# Side-chain swaps in a minibinder against a lipoyl-binding domain

A phenylalanine on a short helix is the landmark of this site, which also takes in the strands and loops beside it. The target is the lipoyl-binding domain of glycine cleavage system H protein from Leptospira biflexa serovar Patoc, and the binder has 93 residues. All structures and outcomes described here come from modelling, and none from experiment.

Target sequence: VALIGITDFAQNALGDIVFIDLPKPGKQIKAKDSLGTIESVKAAEDLYSPISGEVVETNATLGSNPQAVNAEPFDTWMVKLK

Starting binder: SKKHNGDAEVVIELEEDENGDNAMARQNLKGDVDEDDLEEAIKKLEAAKKKYKGLLAEYTDALIDALKDALEALKKGRIPPWQIRFESDKSVN

This is the structural model for those sequences.
């Protein structure tokens, strides 16, 4: 199982995160395929998966609290793949 | 490295339970890490991998690959976006 999020590096570069779009559980993802999008006050970026796997779970709190990525960049995962 | 020295760090954590049935390995890029930081982390992780077997060795291999991808992103002038945590299912003993 792999939990994927963005780095402290990336969240600093993006600025305040306002929206995160994630794939649904059950979706098969190949490395370099789109994993979703992340949108900050400065920019919107497409997220491309670093690994292949099946989406097992997404972090539901990010729908209502996307700023958790900024506030807890070390503890905030986004997608769980198997 | 050229800028951002004091706070930049490739963070790596490796853990294994007493049975070796459960393991966790993760990495994050704290601050504005540069190519030298990533190369050093890869080197350390490759050395540490030699001590591991089974699940933790597989996770460490995968982390090395992820760090190499981050290094390639930096070389192309892109921000490496990924933190990754590999973990097994925890025992519920």
């Amino acid at each position: 199982v792999a939990l994927i999020g963005i780095t402290d590096f990336a969240q600093n570069a993006l600025g305040d995160i306002v929206f995160i779009d994630l794939p649904k559980p059950g979706k098969q993802i190949k490395a370099k395929d789109s994993l979703g999008t992340i949108e900050s006050v400065k920019a919107a970026e497409d997220l491309y998966s670093p690994i292949s796997g099946e989406v097992v779970e997404t972090n539901a709190t990010l729908g209502s609290n996307p700023q958790a990525v900024n506030a807890e960049p070390f503890d905030t995962w986004m997608v769980k793949l198997k | 490295s050229k800028k951002h020295n004091g706070d930049a760090e490739v963070v790596i954590e490796l853990e294994e339970d007493e049975n070796g049935d459960n393991a966790m390995a993760r990495q994050n890029l704290k601050g504005d890490v540069d190519e030298d930081d990533l190369e050093e982390a890869i080197k350390k992780l490759e050395a540490a991998k030699k001590k591991y077997k089974g699940l933790l060795a597989e996770y460490t291999d995968a982390l090395i690959d992820a760090l190499k991808d981050a290094l390639e992103a930096l070389k192309k002038g892109r921000i490496p976006p990924w933190q990754i945590r590999f973990e097994s299912d925890k025992s519920v003993n």

That phenylalanine is the target's Phe9, initially surrounded by binder residues Asp32, Val33, Leu74, Ile79 and Pro80. The binder's third strand and the loop before it pair, backbone to backbone, with the target from Val1 to Thr7, while its second strand meets target Asp8, Phe9 and Phe74. Each step alters the parent, meaning the best design so far, and is compared with it.

## Leu29Val and Gly31Ala

With Leu29Val and Gly31Ala, predicted affinity sinks far below the parent's. In the parent, Leu29 rests against target Thr7 and forms backbone hydrogen bonds with Asp8 and Phe9, while the backbone of binder Gly31 also bonds to Asp8. The variant cannot be placed reliably. Valine branches close to the backbone and might disturb this arrangement, but the swaps are not separated here. Both are discarded.

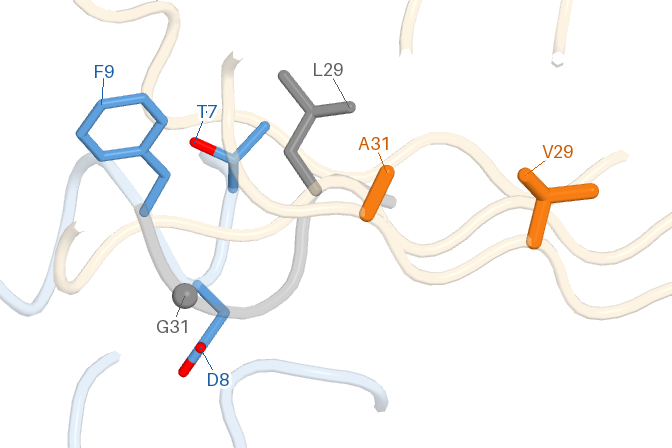
Leu29Val and Gly31Ala laid onto the parent's pose near target Thr7, Asp8 and Phe9, with old side chains gray, new ones orange and target residues blue. The close-ups each come from a single predicted structure, whose polar contacts are dashed; the description keeps to bonds found in a majority of the models.

## Val33Ala, Pro81Leu and Gln83Ser

For Val33Ala, Pro81Leu and Gln83Ser together, the computed verdict is an improved binder. Ala33 only grazes target Phe9, and Leu81 preserves the backbone bond to target Thr7. Ser83 still pairs with target Gly5 and touches Ile6 and Thr7, but lacks glutamine's bonds to the Ile6 and Pro73 backbones. Binder Asn28 gains contact with Thr7, while Val11 and Asp32 loosen their hold on the target. These contacts do not explain the gain, and no single swap can be credited. All three are carried forward.

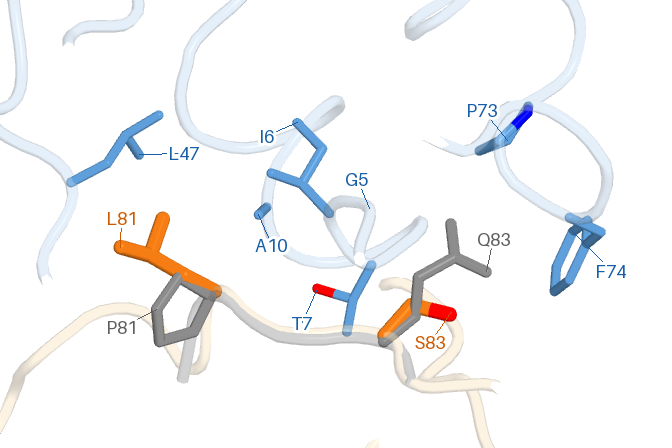
Gln83Ser and Pro81Leu beside target Gly5, Ile6, Thr7, Pro73 and Phe74.

## Asp69Leu

Under Asp69Leu, modelled affinity hardly moves. The aspartate, on the binder's third helix, has no lasting contact with the target, whereas leucine reaches target Pro50. The nonpolar pairing is chemically reasonable but seems to add little, so Asp69 stays.

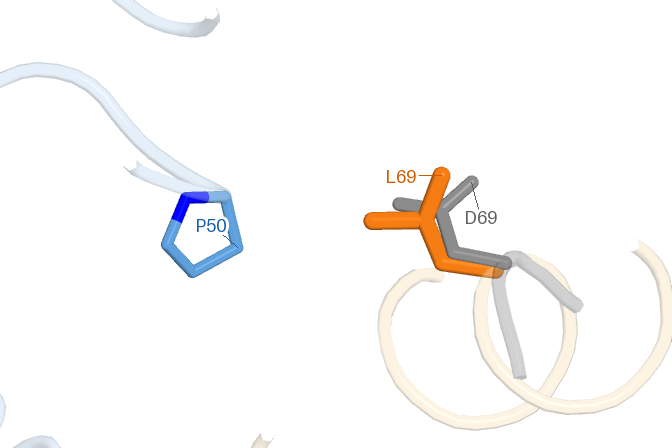
Asp69Leu beside target Pro50.

## Val11Pro and Asp65Asn

Versus the parent, the variant with Val11Pro and Asp65Asn is predicted to bind worse. Pro11 meets target Phe74, which valine only brushes, and position 65 stays off the target. Binder Arg26 gains a salt bridge to target Asp75, and binder Leu29 touches Phe9. The added contacts may be outweighed by the cost of proline in the binder's first strand. Neither swap is kept.

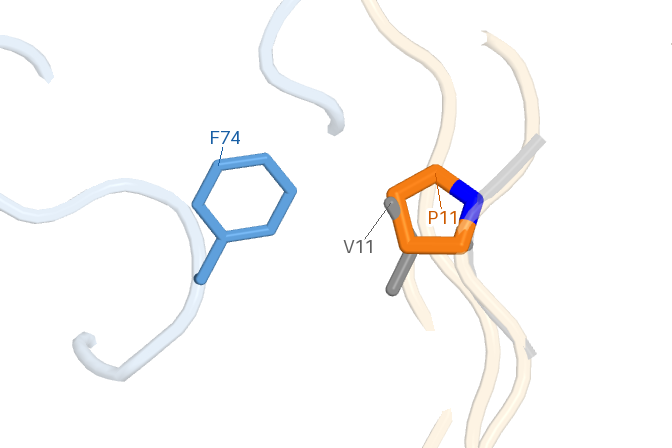
Val11Pro beside target Phe74.

## Leu29His, Gly31Lys and Arg85Met

As a result of Leu29His, Gly31Lys and Arg85Met, much of the predicted affinity is lost. The original residues make backbone bonds to target Asp8, Phe9 and Leu3, and the variant has no dependable pose. With the second strand, its adjoining loop and the third strand all altered, the cause cannot be located. The parent stands.

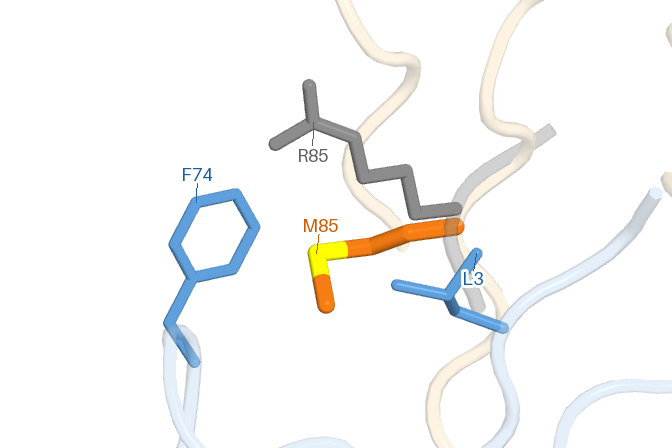
Arg85Met with target Leu3 and Phe74.

## Asp65Asn

Asp65Asn alone makes no real difference to computed binding. Neither side chain holds onto the target, although binder Val11 regains contact with target Phe74. The swap is dropped, but its neutrality suggests that Val11Pro is responsible for the earlier loss.

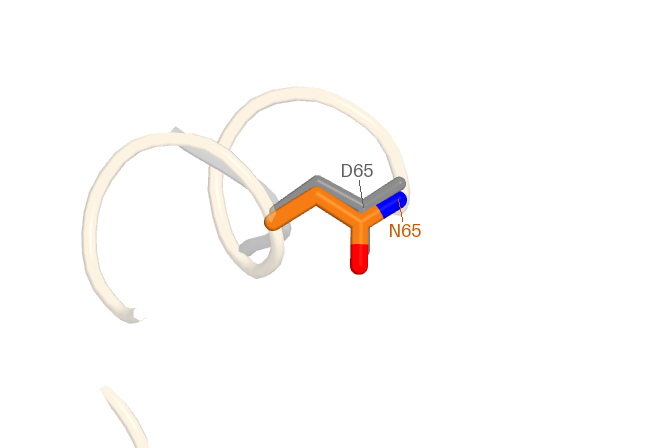
Asp65Asn, with no target residue close enough to be drawn.

## Gly31Ala and Lys44Glu

With Gly31Ala and Lys44Glu, predicted affinity rises above the parent's. Ala31 keeps the backbone bond to target Asp8, and its methyl group reaches target Asn12. Binder Lys30 also settles against target Phe74, while Ile79 eases off Phe9. Position 44, on the second helix, stays clear of the target. Alanine plausibly fills a small gap, though a charge effect from Glu44 cannot be excluded. Both swaps are adopted, and alanine's acceptability here casts suspicion on Leu29Val in the first step.

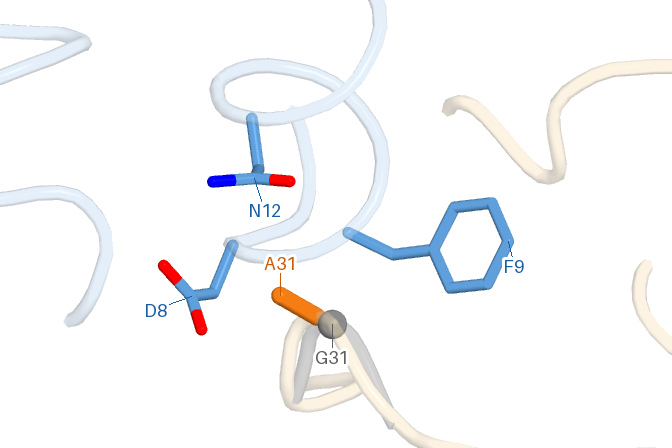
Gly31Ala beside target Asp8, Phe9 and Asn12.

## Phe86Tyr

The modelled verdict on Phe86Tyr is an improved binder. Both rings, on the third strand, lie against target Ala2 and Ile51, so the contacts offer no explanation. Tyrosine may suit a partly exposed position, preserving the nonpolar contact while offering a hydroxyl to water. Tyr86 joins the parent.

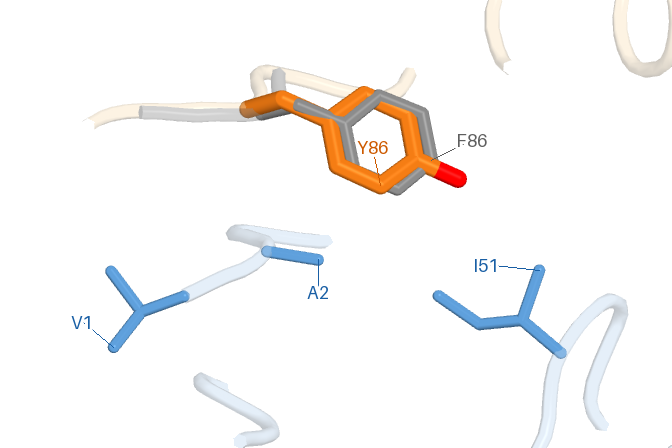
Phe86Tyr beside target Val1, Ala2 and Ile51.

## Lys30Gln, Ala31Met and Leu81Asp

Under Lys30Gln, Ala31Met and Leu81Asp, predicted affinity moves sharply downward. The parent uses these loop residues to meet target Phe74, Asp8, Asn12 and Thr7, and no trustworthy complex emerges for the variant. Methionine may be too large for alanine's space, or aspartate may sit poorly near the target's Leu14, Asp46 and Leu47. Neither idea is tested alone, and all three swaps are discarded.

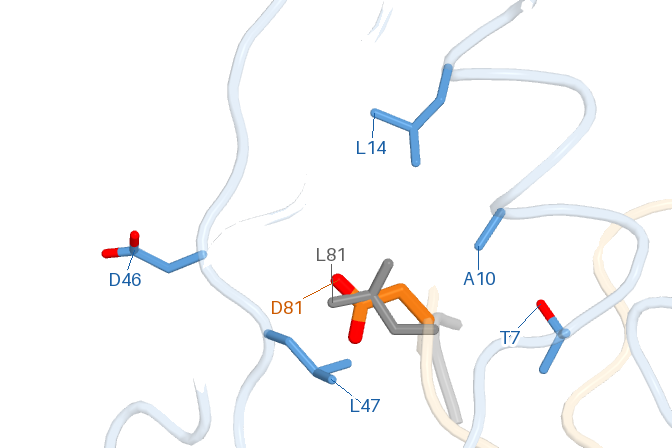
Leu81Asp with target Thr7, Ala10, Leu14, Asp46 and Leu47.

## Asn28Tyr and Leu29Ala

Against the parent, the Asn28Tyr and Leu29Ala variant is expected to bind far worse. Asn28 lies against target Thr7 and Phe74 and bonds to the backbones of Asp8 and Pro73. Tyrosine is unlikely to reproduce that compact polar fit, and alanine removes most of the neighbouring leucine's side chain. The variant's pose is uncertain, either swap could be responsible, and neither is retained.

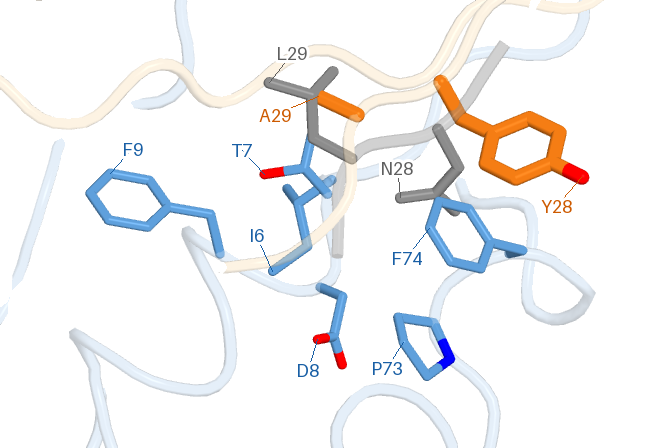
Asn28Tyr and Leu29Ala with target Thr7, Asp8, Phe9, Pro73 and Phe74.

## Ile79Lys

With Ile79Lys, computed affinity is neither gained nor lost to any clear degree. Isoleucine lies along target Phe9, Ala10 and Ala13. Lysine exchanges Ala13 for Leu14 and forms a salt bridge with target Glu45, while binder Trp82 picks up target Ile6. Its flexible carbon chain apparently stands in for isoleucine, and the charge pair brings no net benefit. Ile79 remains.

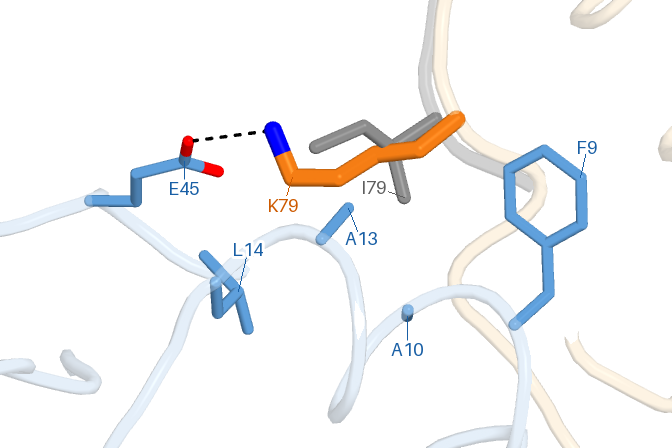
Ile79Lys beside target Phe9, Ala10, Ala13, Leu14 and Glu45.

## Ile79Tyr

Ile79Tyr makes predicted binding weaker. Tyrosine retains isoleucine's partners, adds target Leu14 and hydrogen-bonds to target Glu45, while binder Val11 and Trp82 also gain contacts. Nothing in this broader interface accounts for the loss. A rigid ring may fit beside the target helix less easily than an aliphatic chain does, and the swap is set aside.

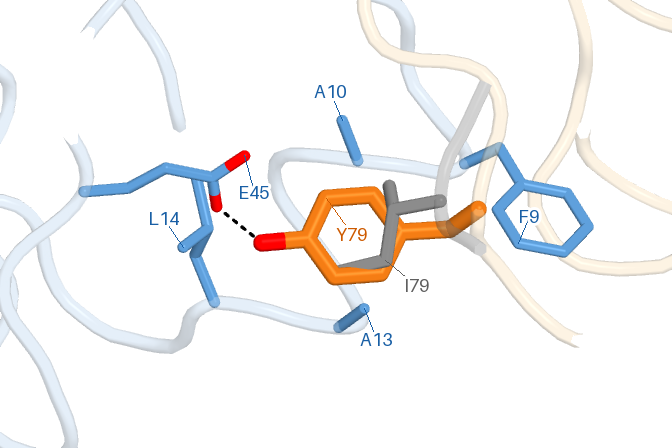
Ile79Tyr beside target Phe9, Ala10, Ala13, Leu14 and Glu45.

## Glu87Pro

The Glu87Pro variant's predicted affinity falls far below the parent's. Proline still touches target Leu3, but the backbone bond to target Val1 disappears. Binder Tyr86 also leaves target Ile51, and new contacts at binder positions 82 to 84 do not compensate. Proline has no amide hydrogen, so it probably frays this end of the strand pairing. Glu87 is retained.

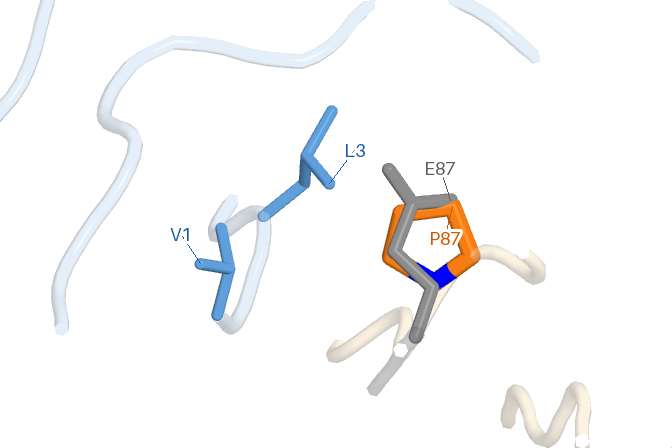
Glu87Pro beside target Val1 and Leu3.

## Arg85Glu and Glu87Leu

For Arg85Glu with Glu87Leu, the computed verdict is an impaired binder. The backbone bonds to target Leu3 and Val1 survive, both new side chains touch Leu3, and binder Ser83 adds a bond to the target Gly5 backbone. The contacts thus leave the decline unexplained. Replacing a positive charge with a negative one may be unwelcome beside this acidic target, but leucine could also contribute. The parent is unchanged.

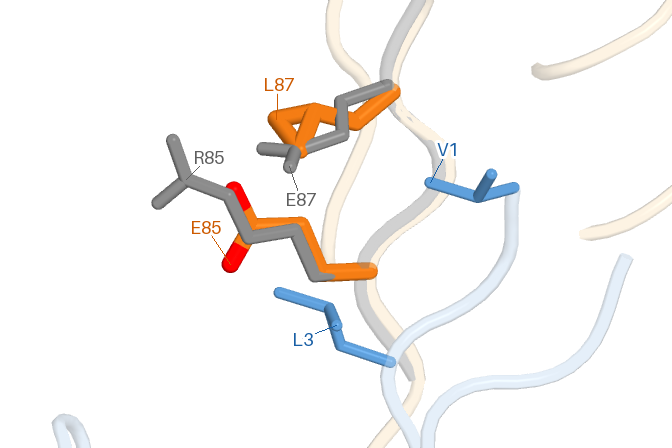
Arg85Glu and Glu87Leu beside target Val1 and Leu3.

## Val11Ala, Leu29Arg and Ile84Thr

Under Val11Ala, Leu29Arg and Ile84Thr, modelled affinity drops steeply. In the parent these positions respectively skim target Phe74, rest on Thr7 and meet Pro50, whereas the variant finds no convincing pose. Each swap reduces the nonpolar character of a binder strand, so the fold may suffer along with the interface. None is carried forward.

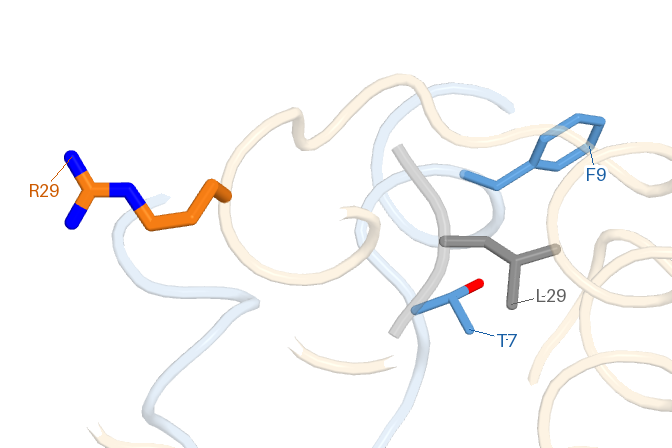
Leu29Arg laid onto the parent's pose near target Thr7 and Phe9.

## Leu29Phe and Leu74Val

Relative to the parent, the variant with Leu29Phe and Leu74Val is predicted to bind worse. Phe29 preserves leucine's contact with target Thr7 and its backbone bonds to Asp8 and Phe9. The shorter Val74, on the binder's third helix, no longer holds target Phe9. Uncovering that ring is a plausible cause, although the extra bulk at position 29 may matter too. Both leucines stay.

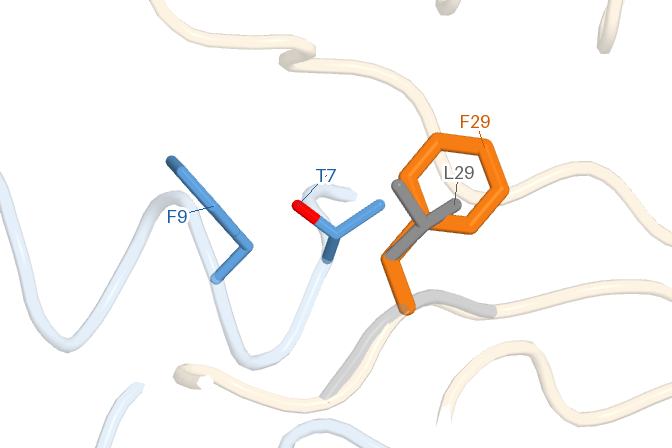
Leu29Phe beside target Thr7 and Phe9.

## Arg85Phe

As a result of Arg85Phe, some predicted affinity is lost. The backbone bond to target Leu3 persists and the ring gains no contact, while binder Lys30 slips off target Phe74. As with Arg85Glu, losing the positive charge could matter, though the arginine shows no salt bridge to the target. The swap is dropped.

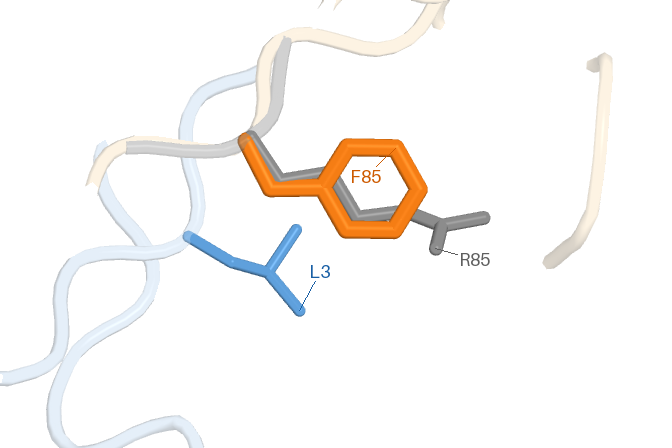
Arg85Phe beside target Leu3.

## Arg85Pro

Arg85Pro makes modelled binding much weaker. Proline touches target Leu3 and keeps a backbone bond to it, but binder Tyr86 loses target Ile51. Binder Arg26 trades its bond to the target Phe74 backbone for a salt bridge with Asp75, and binder Val11 meets Phe74. Besides removing the charge, proline probably distorts the paired strand. Arg85 stays.

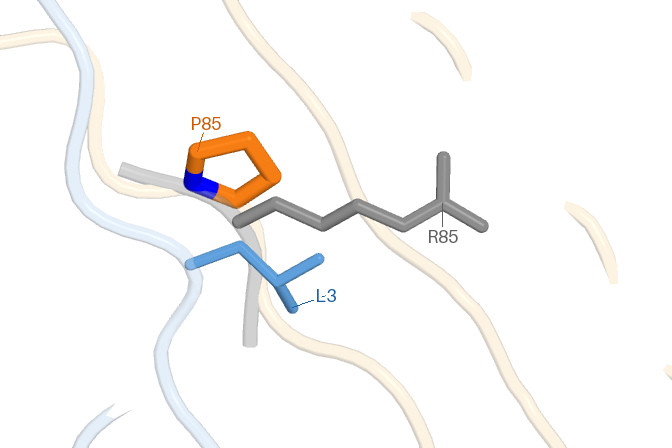
Arg85Pro beside target Leu3.

## Glu87Asp

The Glu87Asp variant's predicted affinity stays about level with the parent's. The shorter aspartate gives up contact with target Leu3 but keeps the backbone bond to Val1. Set beside Glu87Pro, this suggests that backbone pairing matters more here than side-chain reach. The swap is not adopted.

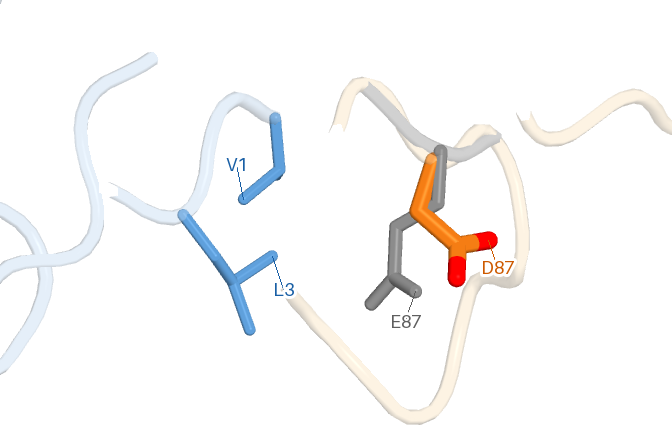
Glu87Asp beside target Val1 and Leu3.

## The resulting design

The best design carries Gly31Ala, Val33Ala, Lys44Glu, Pro81Leu, Gln83Ser and Phe86Tyr. It is predicted to bind far better than the starting binder, with a confidently modelled interface.

Final binder: SKKHNGDAEVVIELEEDENGDNAMARQNLKADADEDDLEEAIKELEAAKKKYKGLLAEYTDALIDALKDALEALKKGRIPLWSIRYESDKSVN

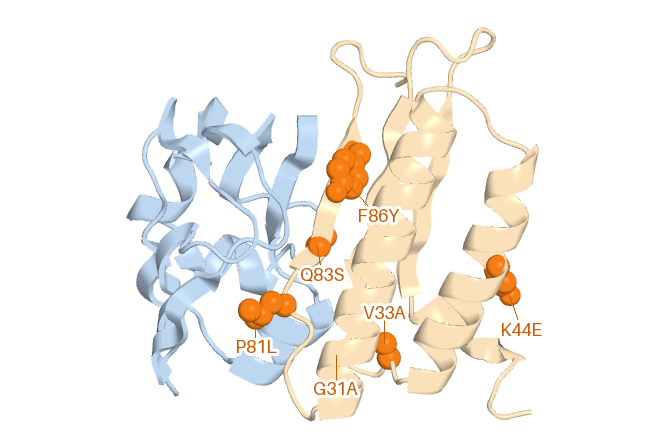
The whole final complex, with the target pale blue, the binder pale orange and the side chains that differ from the start as orange spheres.

## What this target wants from a binder

The predictions favor an unbroken backbone pairing between binder positions 81 to 87 and the target's Val1 to Thr7. Along it, they favor tyrosine over phenylalanine at 86, arginine at 85, and either acidic residue at 87. Leu81 and Ser83 are supported only as part of a group. Trp82, never varied, lies among target Ile4, Leu35, Leu47 and Pro50, with binder Ile84 also against Pro50.

Around the target helix, the models favor compact, polar Asn28, nonpolar Leu29 and a small residue at 31, preferably alanine. Every variant that replaces Leu29 fares worse, though each carries other swaps. Binder Leu74, Pro80 and an aliphatic chain at 79, whether isoleucine or lysine, cover target Phe9, while binder Arg26, Asn28 and Lys30 engage target Phe74.

The predictions weigh against proline in the binder's strands, aromatic swaps at 79 or 85 and, less certainly, long side chains at 31. Extra contacts alone do not raise computed affinity, which appears to depend more on preserving the backbone pairing and the close fit around target Thr7, Asp8 and Phe9.